Engineer: A leucine on a helix, just ahead of a pair of glycines, marks this site on a phage associated protein from Neisseriaceae.

The target sequence is: MMDKNQLEQEFHKAMLNIYQEALNLPQPYKATRFLQIVNEFGGKEAADKLLSTGEKKTQTGFTELILSGGGVHALKYSMEYLVLQKPWCDLFTEEQLAVARKRLERVGFVSPK

The starting nanobody is: EVQLVESGGGVVQPGGSLRLSCAASGFTSDRDYMYWYRQAAGIERELIASIDDDGNTYYADSVKGRFTISRDNSENTMYLQMNSLRAEDTGLYYCVKLEIFKDDDGEDYTDLHWGQGTLVTVSS

The two are predicted to dock like this:
């Protein structure tokens, strides 16, 4: 089991990885604002900021993932989906995880599990 | 109000074909995205096909090569042509529409609409 600092360091790498995965979509999506926040604040604090705006209002990058990835399944590369996965979910409150789940549900994404 | 009405479901033998339709009304967005989901008894809904307002499509591996999604924007109708049907295709098929809007600050928001479903049974 990683300690909290190690877990946050690995989460930072995971956040950078989903940025890279968005670039590899059939219609590449360059999530420049996402990358800026992650680089400036680190992955954990970036996710905290992105989850603080509530479930209904979404960033343009969220809908662009849907449109560029050929459907809602492309949201497997979203921050919202990432934070719901083990071990990353251990870094977040249930309120934060609920926001992520509800954002995904609002667009019809069905989380495997 | 947005309304989605599916039709075309029924009972068919393995290897047969069905064509599903979804008539949409009451929508107002400039951008949308339409999907077919299916749900077999006791399992979660599965995304099987989608089409955007430019006609770009996606198919789940389980249906690729057998199912074809299409839309007629002039009639606000989406179709699913299902060929070479198998027992595992049995389920309730939902038409789904995602509307995408811009708010006054330029941020996206969405509304998701589900039909009631049309039942497909593949049985000998």
């Amino acid at each position: 089991m990683m300690d909290k600092n190690q877990l946050e360091q690995e989460f930072h790498k995971a956040m950078l990885n989903i940025y890279q995965e968005a670039l590899n979509l059939p219609q590449p999506y360059k999530a420049t604002r996402f990358l800026q926040i992650v680089n400036e604040f680190g992955g954990k604090e970036a996710a905290d900021k992105l989850l603080s705006t509530g479930e209904k209002k979404t960033q343009t990058g969220f809908t662009e993932l849907i449109l560029s990835g050929g459907g809602v399944h492309a949201l497997k590369y979203s921050m919202e989906y990432l934070v719901l996965q083990k071990p990353w979910c251990d870094l977040f409150t249930e309120e934060q995880l609920a926001v992520a789940r509800k954002r995904l549900e609002r667009v019809g994404f069905v989380s495997p599990k | 109000e947005v309304q989605l009405v599916e039709s075309g479901g029924g009972v068919v033998q393995p290897g047969g074909s069905l064509r599903l339709s979804c008539a949409a009304s009451g929508f107002t967005s400039d951008r949308d995205y339409m999907y077919w989901y299916r749900q077999a008894a006791g399992i979660e809904r599965e995304l099987i096909a989608s089409i955007d307002d430019d006609g770009n499509t996606y198919y789940a591996d389980s249906v690729k090569g057998r199912f074809t999604i299409s839309r007629d924007n002039s009639e606000n109708t989406m179709y699913l042509q299902m060929n070479s049907l198998r027992a595992e295709d049995t389920g309730l098929y939902y038409c789904v529409k995602l509307e995408i809007f811009k708010d006054d600050d330029g941020e996206d928001y969405t509304d998701l609409h589900w039909g009631q479903g049309t039942l497909v049974t593949v049985s000998s």

Analyst: Every structure and ranking here comes from prediction, with no experiment behind it. Numbering is sequential along each chain, not an antibody scheme. That leucine is target Leu67, which meets binder Arg31 in CDR1 and Ile100 in CDR3.

Engineer: The first mutant changes binder tyrosine 35 to methionine and lysine 102 to serine. What happens?

Analyst: Tyr35 in CDR1 rests on target Val72 and hydrogen bonds to the Val107 backbone, while Lys102 in CDR3 grazes target Thr60. The mutant ranks lower than the start. Its binding position is too uncertain to describe, and neither replacement can be blamed alone.

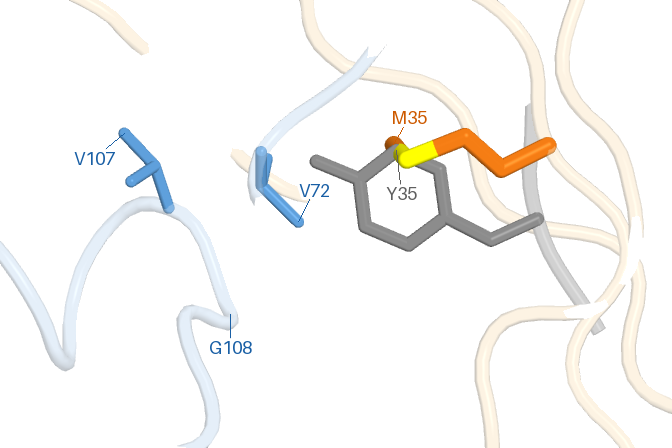
Tyrosine 35 to methionine, with the old side chain gray, the new one orange, and target Val72, Val107 and Gly108 blue. These views use one predicted model apiece and draw its polar contacts as dashes; a bond that most other predictions lack is treated as absent in the text.

Engineer: What about tyrosine 33 to phenylalanine with glutamate 107 to tyrosine?

Analyst: Tyr33 in CDR1 lies against target Ile66, Gly70 and Gly71, hydrogen bonding to both glycine backbones. Glu107 in CDR3 touches target Lys57. This pair ranks higher and becomes the current lead. Phe33 loses the hydrogen bonds but keeps the packing and adds target Leu67, while Tyr107 spreads over target Thr53, Lys57, Thr58 and Gln59. Binder Lys102 also gains a salt bridge to target Glu64. Broader packing may explain the gain, though either replacement could be responsible.

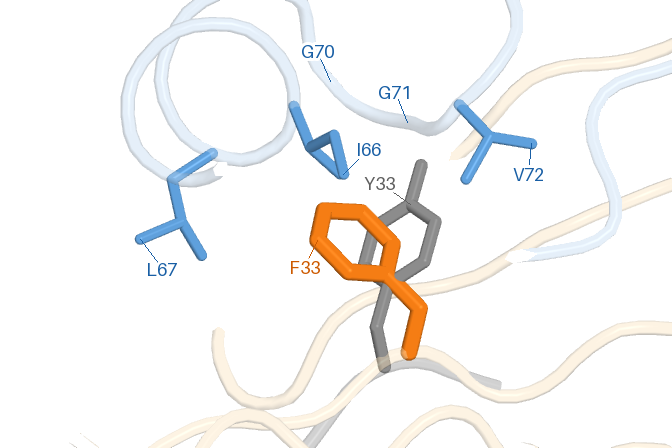
Tyrosine 33 to phenylalanine, beside target Ile66, Leu67, Gly70 and Gly71.

Engineer: And serine 50 to asparagine, in CDR2?

Analyst: In the current lead, Ser50 only brushes target Gly70. The mutant ranks higher, so the replacement carries forward. Asn50 hydrogen bonds to that glycine's backbone, probably because the longer amide reaches it more easily.

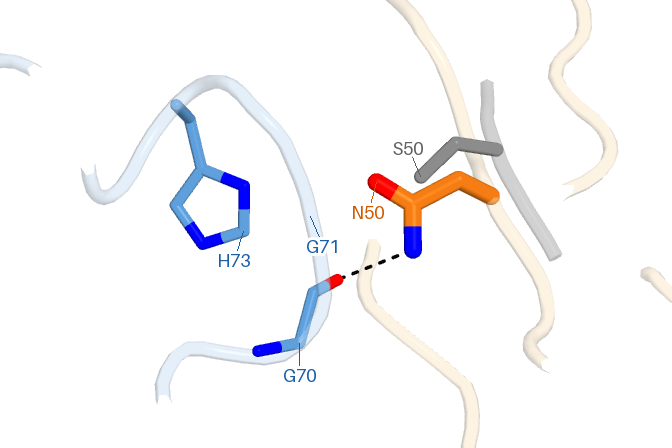
Serine 50 to asparagine, near target Gly70, Gly71 and His73.

Engineer: How does asparagine 56 to leucine fare?

Analyst: Asn56 in CDR2 has only a glancing contact with target Gln27. The ranking is about the same, and the current lead stays. Leu56 settles against target Gly70, apparently adding little.

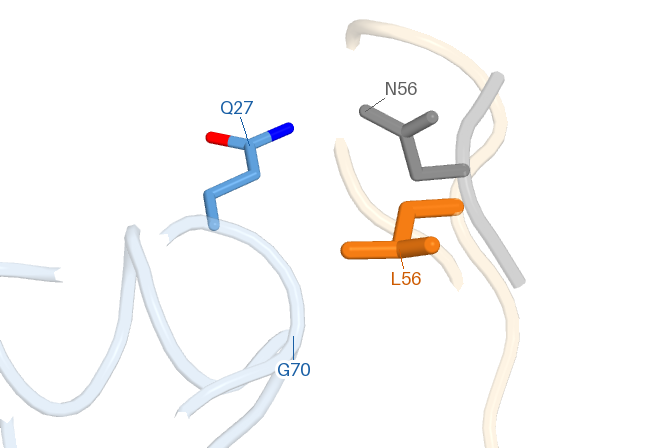
Asparagine 56 to leucine, with target Gln27 and Gly70.

Engineer: What does isoleucine 100 to methionine do?

Analyst: Ile100 sits against both Thr63 and Leu67 on the target helix. Methionine ranks lower. It keeps only the Leu67 contact, suggesting that a flexible, unbranched chain fits this surface less well.

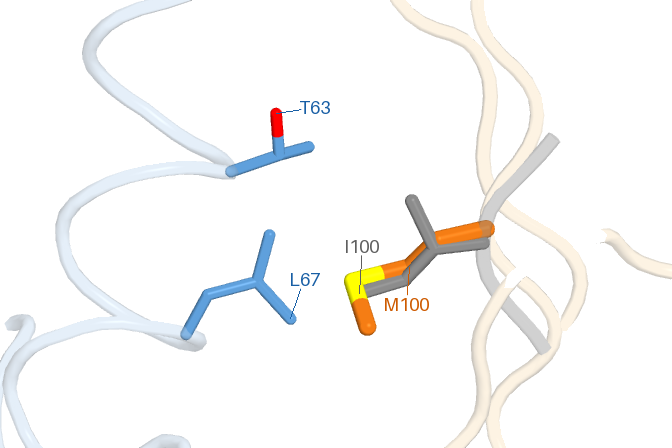
Isoleucine 100 to methionine, facing target Thr63 and Leu67.

Engineer: How about methionine 34 to asparagine plus threonine 110 to leucine?

Analyst: Met34 in CDR1 has no consistent target contact, and Thr110 in CDR3 leans on target Val107. Together the replacements rank lower. Leu110 adds target Phe62 and Asn34 stays out of the interface, so the contacts don't explain the drop. Position 34 usually faces a nanobody's core, where a polar residue might disturb the fold.

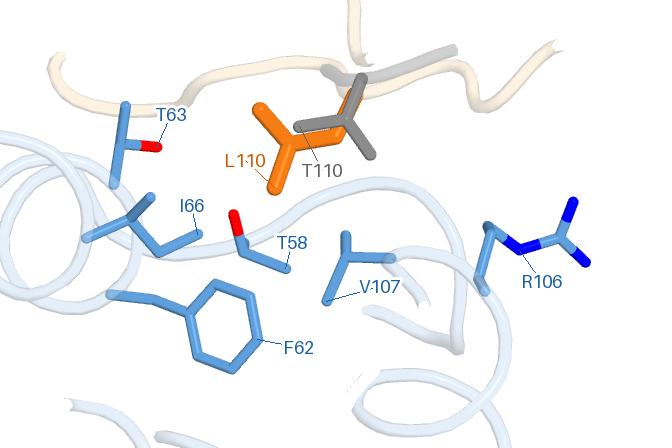
Threonine 110 to leucine, among target Phe62, Thr63, Ile66 and Val107.

Engineer: And phenylalanine 33 to serine with isoleucine 100 to leucine?

Analyst: Phe33 covers target Ile66, Leu67 and the glycine pair, while Ile100 spans target Thr63 and Leu67. The result ranks lower than the current lead. Leu100 keeps both partners, but Ser33 holds none. Losing the ring is the likelier cause, although this pair doesn't isolate it.

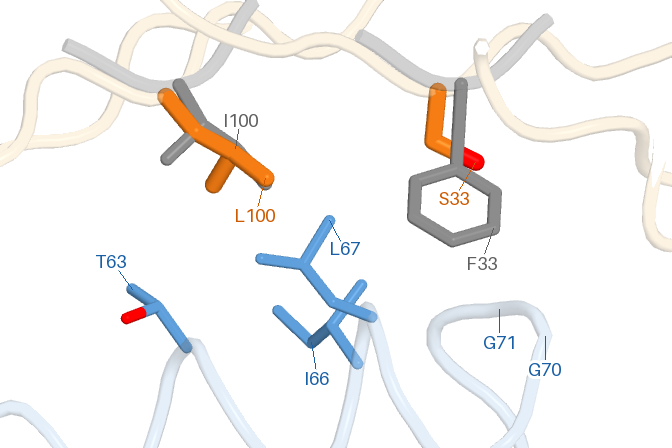
Phenylalanine 33 to serine and isoleucine 100 to leucine, with target Thr63, Ile66, Leu67, Gly70 and Gly71.

Engineer: Where does asparagine 56 to histidine land?

Analyst: Asn56 is the residue skimming target Gln27. This mutant ranks roughly level and isn't kept. His56 makes the same faint contact, so the position seems peripheral.

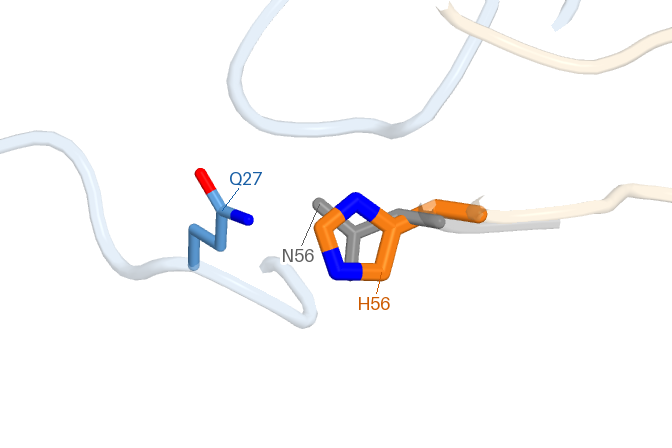
Asparagine 56 to histidine, next to target Gln27.

Engineer: What about isoleucine 100 to valine?

Analyst: Ile100 bridges target Thr63 and Leu67, one helical turn apart. With valine, the design ranks lower. Val100 reaches only Thr63, while binder Phe33 loses target Gly70 and binder Leu98 loses target Ile66. Removing one carbon may loosen the surrounding packing.

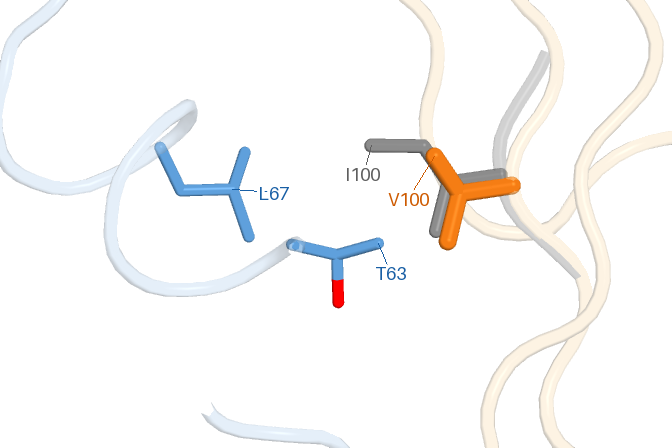
Isoleucine 100 to valine, opposite target Thr63 and Leu67.

Engineer: Suppose asparagine 50 to serine accompanies isoleucine 100 to valine?

Analyst: Asn50 bonds to the target's Gly70 backbone, and Ile100 contacts its Thr63 and Leu67. That combination also ranks lower. Ser50 merely grazes the glycine pair, and Val100 again misses Leu67. Both losses plausibly contribute, given how each position behaves alone.

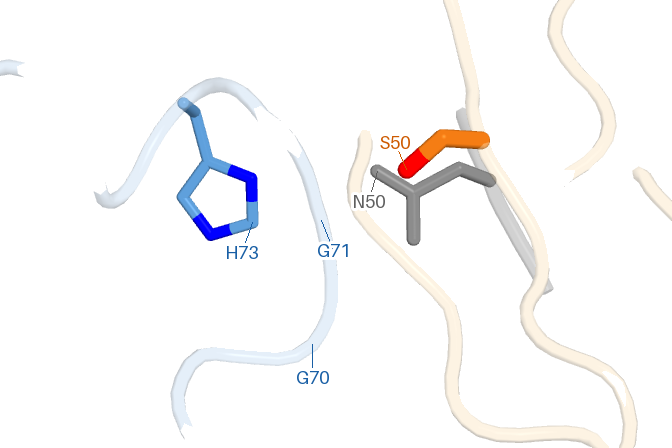
Asparagine 50 to serine, beside target Gly70, Gly71 and His73.

Engineer: What comes of aspartate 108 to tyrosine, in CDR3?

Analyst: Asp108 touches and hydrogen bonds to target Thr63, and its backbone bonds to that of target Thr58. Tyrosine ranks higher and joins the current lead. Tyr108 lies along target Thr60, Thr63, Glu64 and Leu67. Binder Asp103 gains a salt bridge to target Lys56, while binder Lys102 loses its bridge to Glu64. The ring's wider coverage of the helix probably outweighs the lost polar contacts.

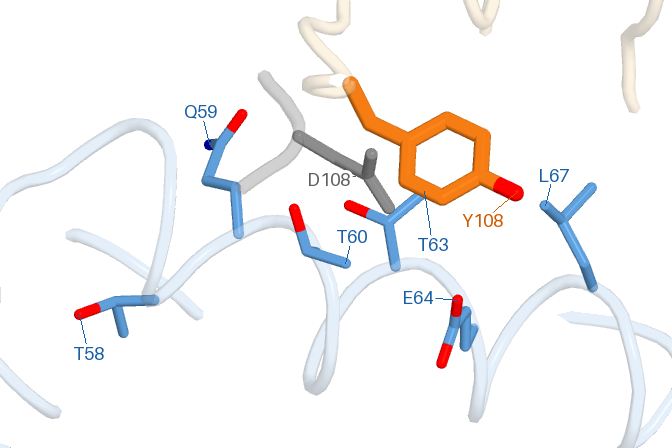
Aspartate 108 to tyrosine, along target Thr60, Thr63, Glu64 and Leu67.

Engineer: And tyrosine 109 to threonine with threonine 110 to aspartate?

Analyst: In CDR3, Tyr109 hardly reaches target Gln59, and Thr110 rests on target Val107. The mutant ranks lower. Thr109 gains target Thr63 and a backbone hydrogen bond with target Arg106, which also forms a salt bridge with binder Asp111. However, Asp110 leaves Val107, and binder Tyr108 loses target Thr60 and Thr63. The new polar contacts seemingly can't make up for that packing.

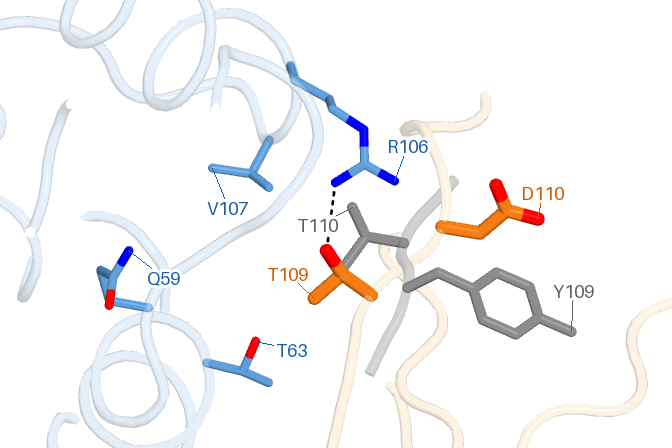
Tyrosine 109 to threonine and threonine 110 to aspartate, with target Gln59, Thr63, Arg106 and Val107.

Engineer: How does phenylalanine 33 to asparagine compare?

Analyst: Phe33 still covers target Ile66, Leu67, Gly70 and Gly71. Asparagine ranks lower. It only skirts that patch and misses Leu67 altogether, suggesting that a small polar group can't replace the broad nonpolar face.

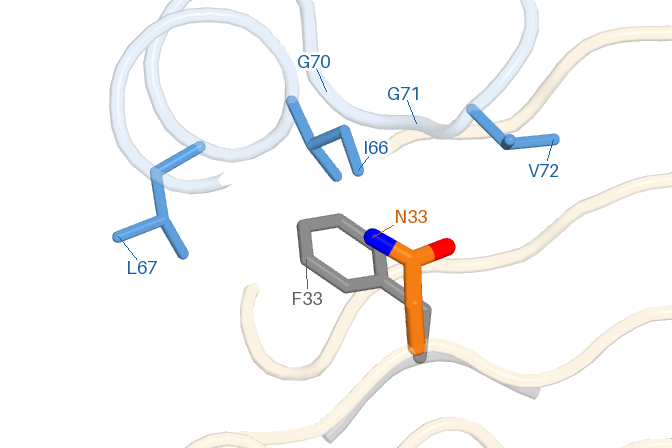
Phenylalanine 33 to asparagine, near target Ile66, Leu67, Gly70, Gly71 and Val72.

Engineer: What about phenylalanine 33 to leucine with tyrosine 108 to isoleucine?

Analyst: Both rings touch target Leu67, with Phe33 extending to Ile66 and the glycines, and Tyr108 to Thr60, Thr63 and Glu64. This mutant ranks far lower. Leu33 retains only Gly71 and Ile108 only Thr63, so neither reaches Leu67. Being hydrophobic appears insufficient without the rings' size and shape, though each replacement's share is unknown.

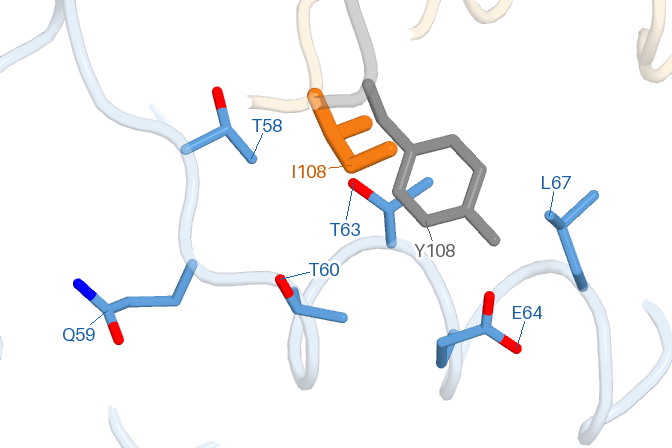
Tyrosine 108 to isoleucine, beside target Thr60, Thr63, Glu64 and Leu67.

Engineer: And tyrosine 107 to serine?

Analyst: Binder Tyr107 lies against target Lys56 and Lys57. The ranking hardly moves, and tyrosine stays. Ser107 keeps Lys56, and binder Tyr108 adds a hydrogen bond to target Glu64, so a ring at 107 looks dispensable.

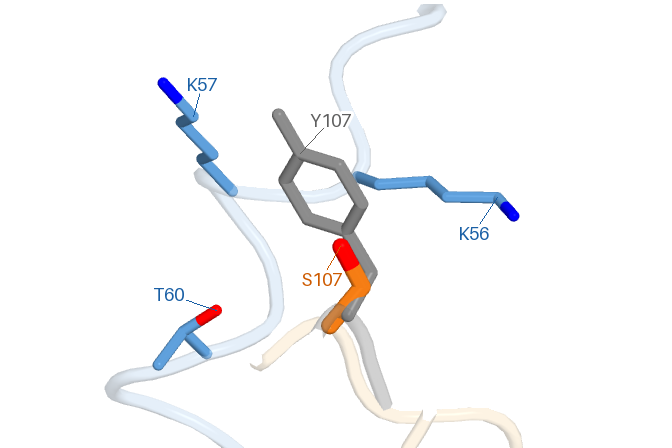
Tyrosine 107 to serine, with target Lys56, Lys57 and Thr60.

Engineer: What happens with isoleucine 100 to valine plus tyrosine 109 to threonine?

Analyst: Ile100 contacts target Thr63 and Leu67, while Tyr109 brushes target Gln59. The pair ranks about even with the current lead, which is retained. Thr109 has no lasting contact, and Val100 now holds Leu67 instead of Thr63. Tyr108 or Thr109 may make valine more tolerable here. Touching Leu67 can't be the whole explanation, since methionine does that too.

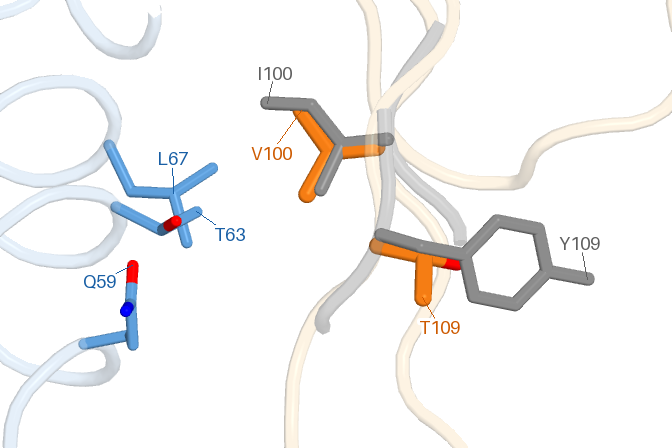
Isoleucine 100 to valine and tyrosine 109 to threonine, near target Gln59, Thr63 and Leu67.

Engineer: And tyrosine 107 to glutamate with tyrosine 108 to threonine?

Analyst: Tyr107 meets target Lys56 and Lys57, and Tyr108 runs along the target helix from Thr60 to Leu67. This one ranks lower. Glu107 makes only faint contacts, Thr108 touches and hydrogen bonds to target Thr63 alone, and binder Asp103 loses its salt bridge. Since position 107 tolerates serine, the missing ring at 108 is the likelier cause, though glutamate may contribute.

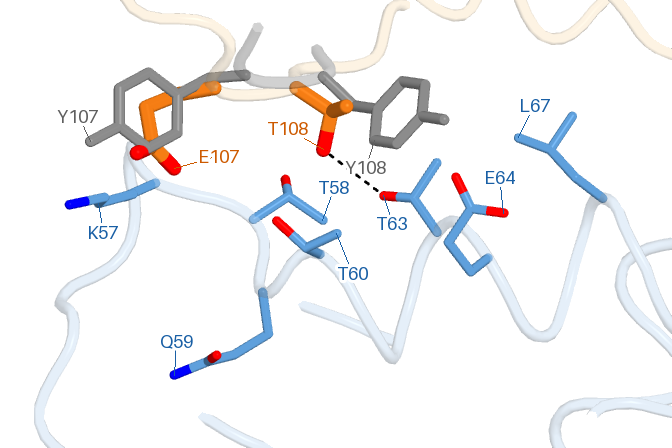
Tyrosine 107 to glutamate and tyrosine 108 to threonine, with target Lys57, Thr60, Thr63, Glu64 and Leu67.

Engineer: Which design ranks highest overall?

Analyst: The one combining tyrosine 33 to phenylalanine, serine 50 to asparagine, glutamate 107 to tyrosine and aspartate 108 to tyrosine. It ranks far higher than the start, with moderate confidence in its predicted interface.

Its sequence is: EVQLVESGGGVVQPGGSLRLSCAASGFTSDRDFMYWYRQAAGIERELIANIDDDGNTYYADSVKGRFTISRDNSENTMYLQMNSLRAEDTGLYYCVKLEIFKDDDGYYYTDLHWGQGTLVTVSS

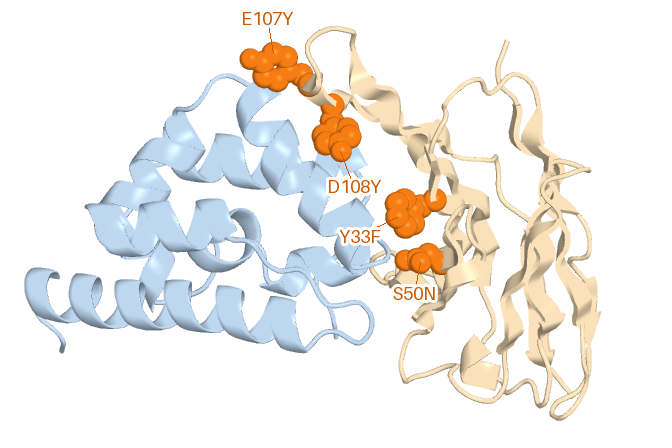
The whole final complex, with the target pale blue, the binder pale orange and side chains that differ from the start as orange spheres.

Engineer: So what does this target want from a binder?

Analyst: The predictions favor broad packing around target Leu67, with binder Phe33 reaching toward the glycines, Tyr108 lying along the helix, and branched Ile100 spanning target Thr63 and Leu67. They also favor asparagine at binder position 50, bonding to the target's Gly70 backbone. Binder Leu98, Thr110 and Leu112 cover target Val107, and binder Tyr35 covers target Val72, although no mutant isolates their roles. Binder positions 56 and 107 look more forgiving.

The modelled rankings argue against small polar residues at 33, giving up the ring at 108, or swapping both rings for aliphatic chains. Methionine at 100 is disfavored, and valine there depends on context. Extra contacts elsewhere are not expected to rescue a design that loses this central packing.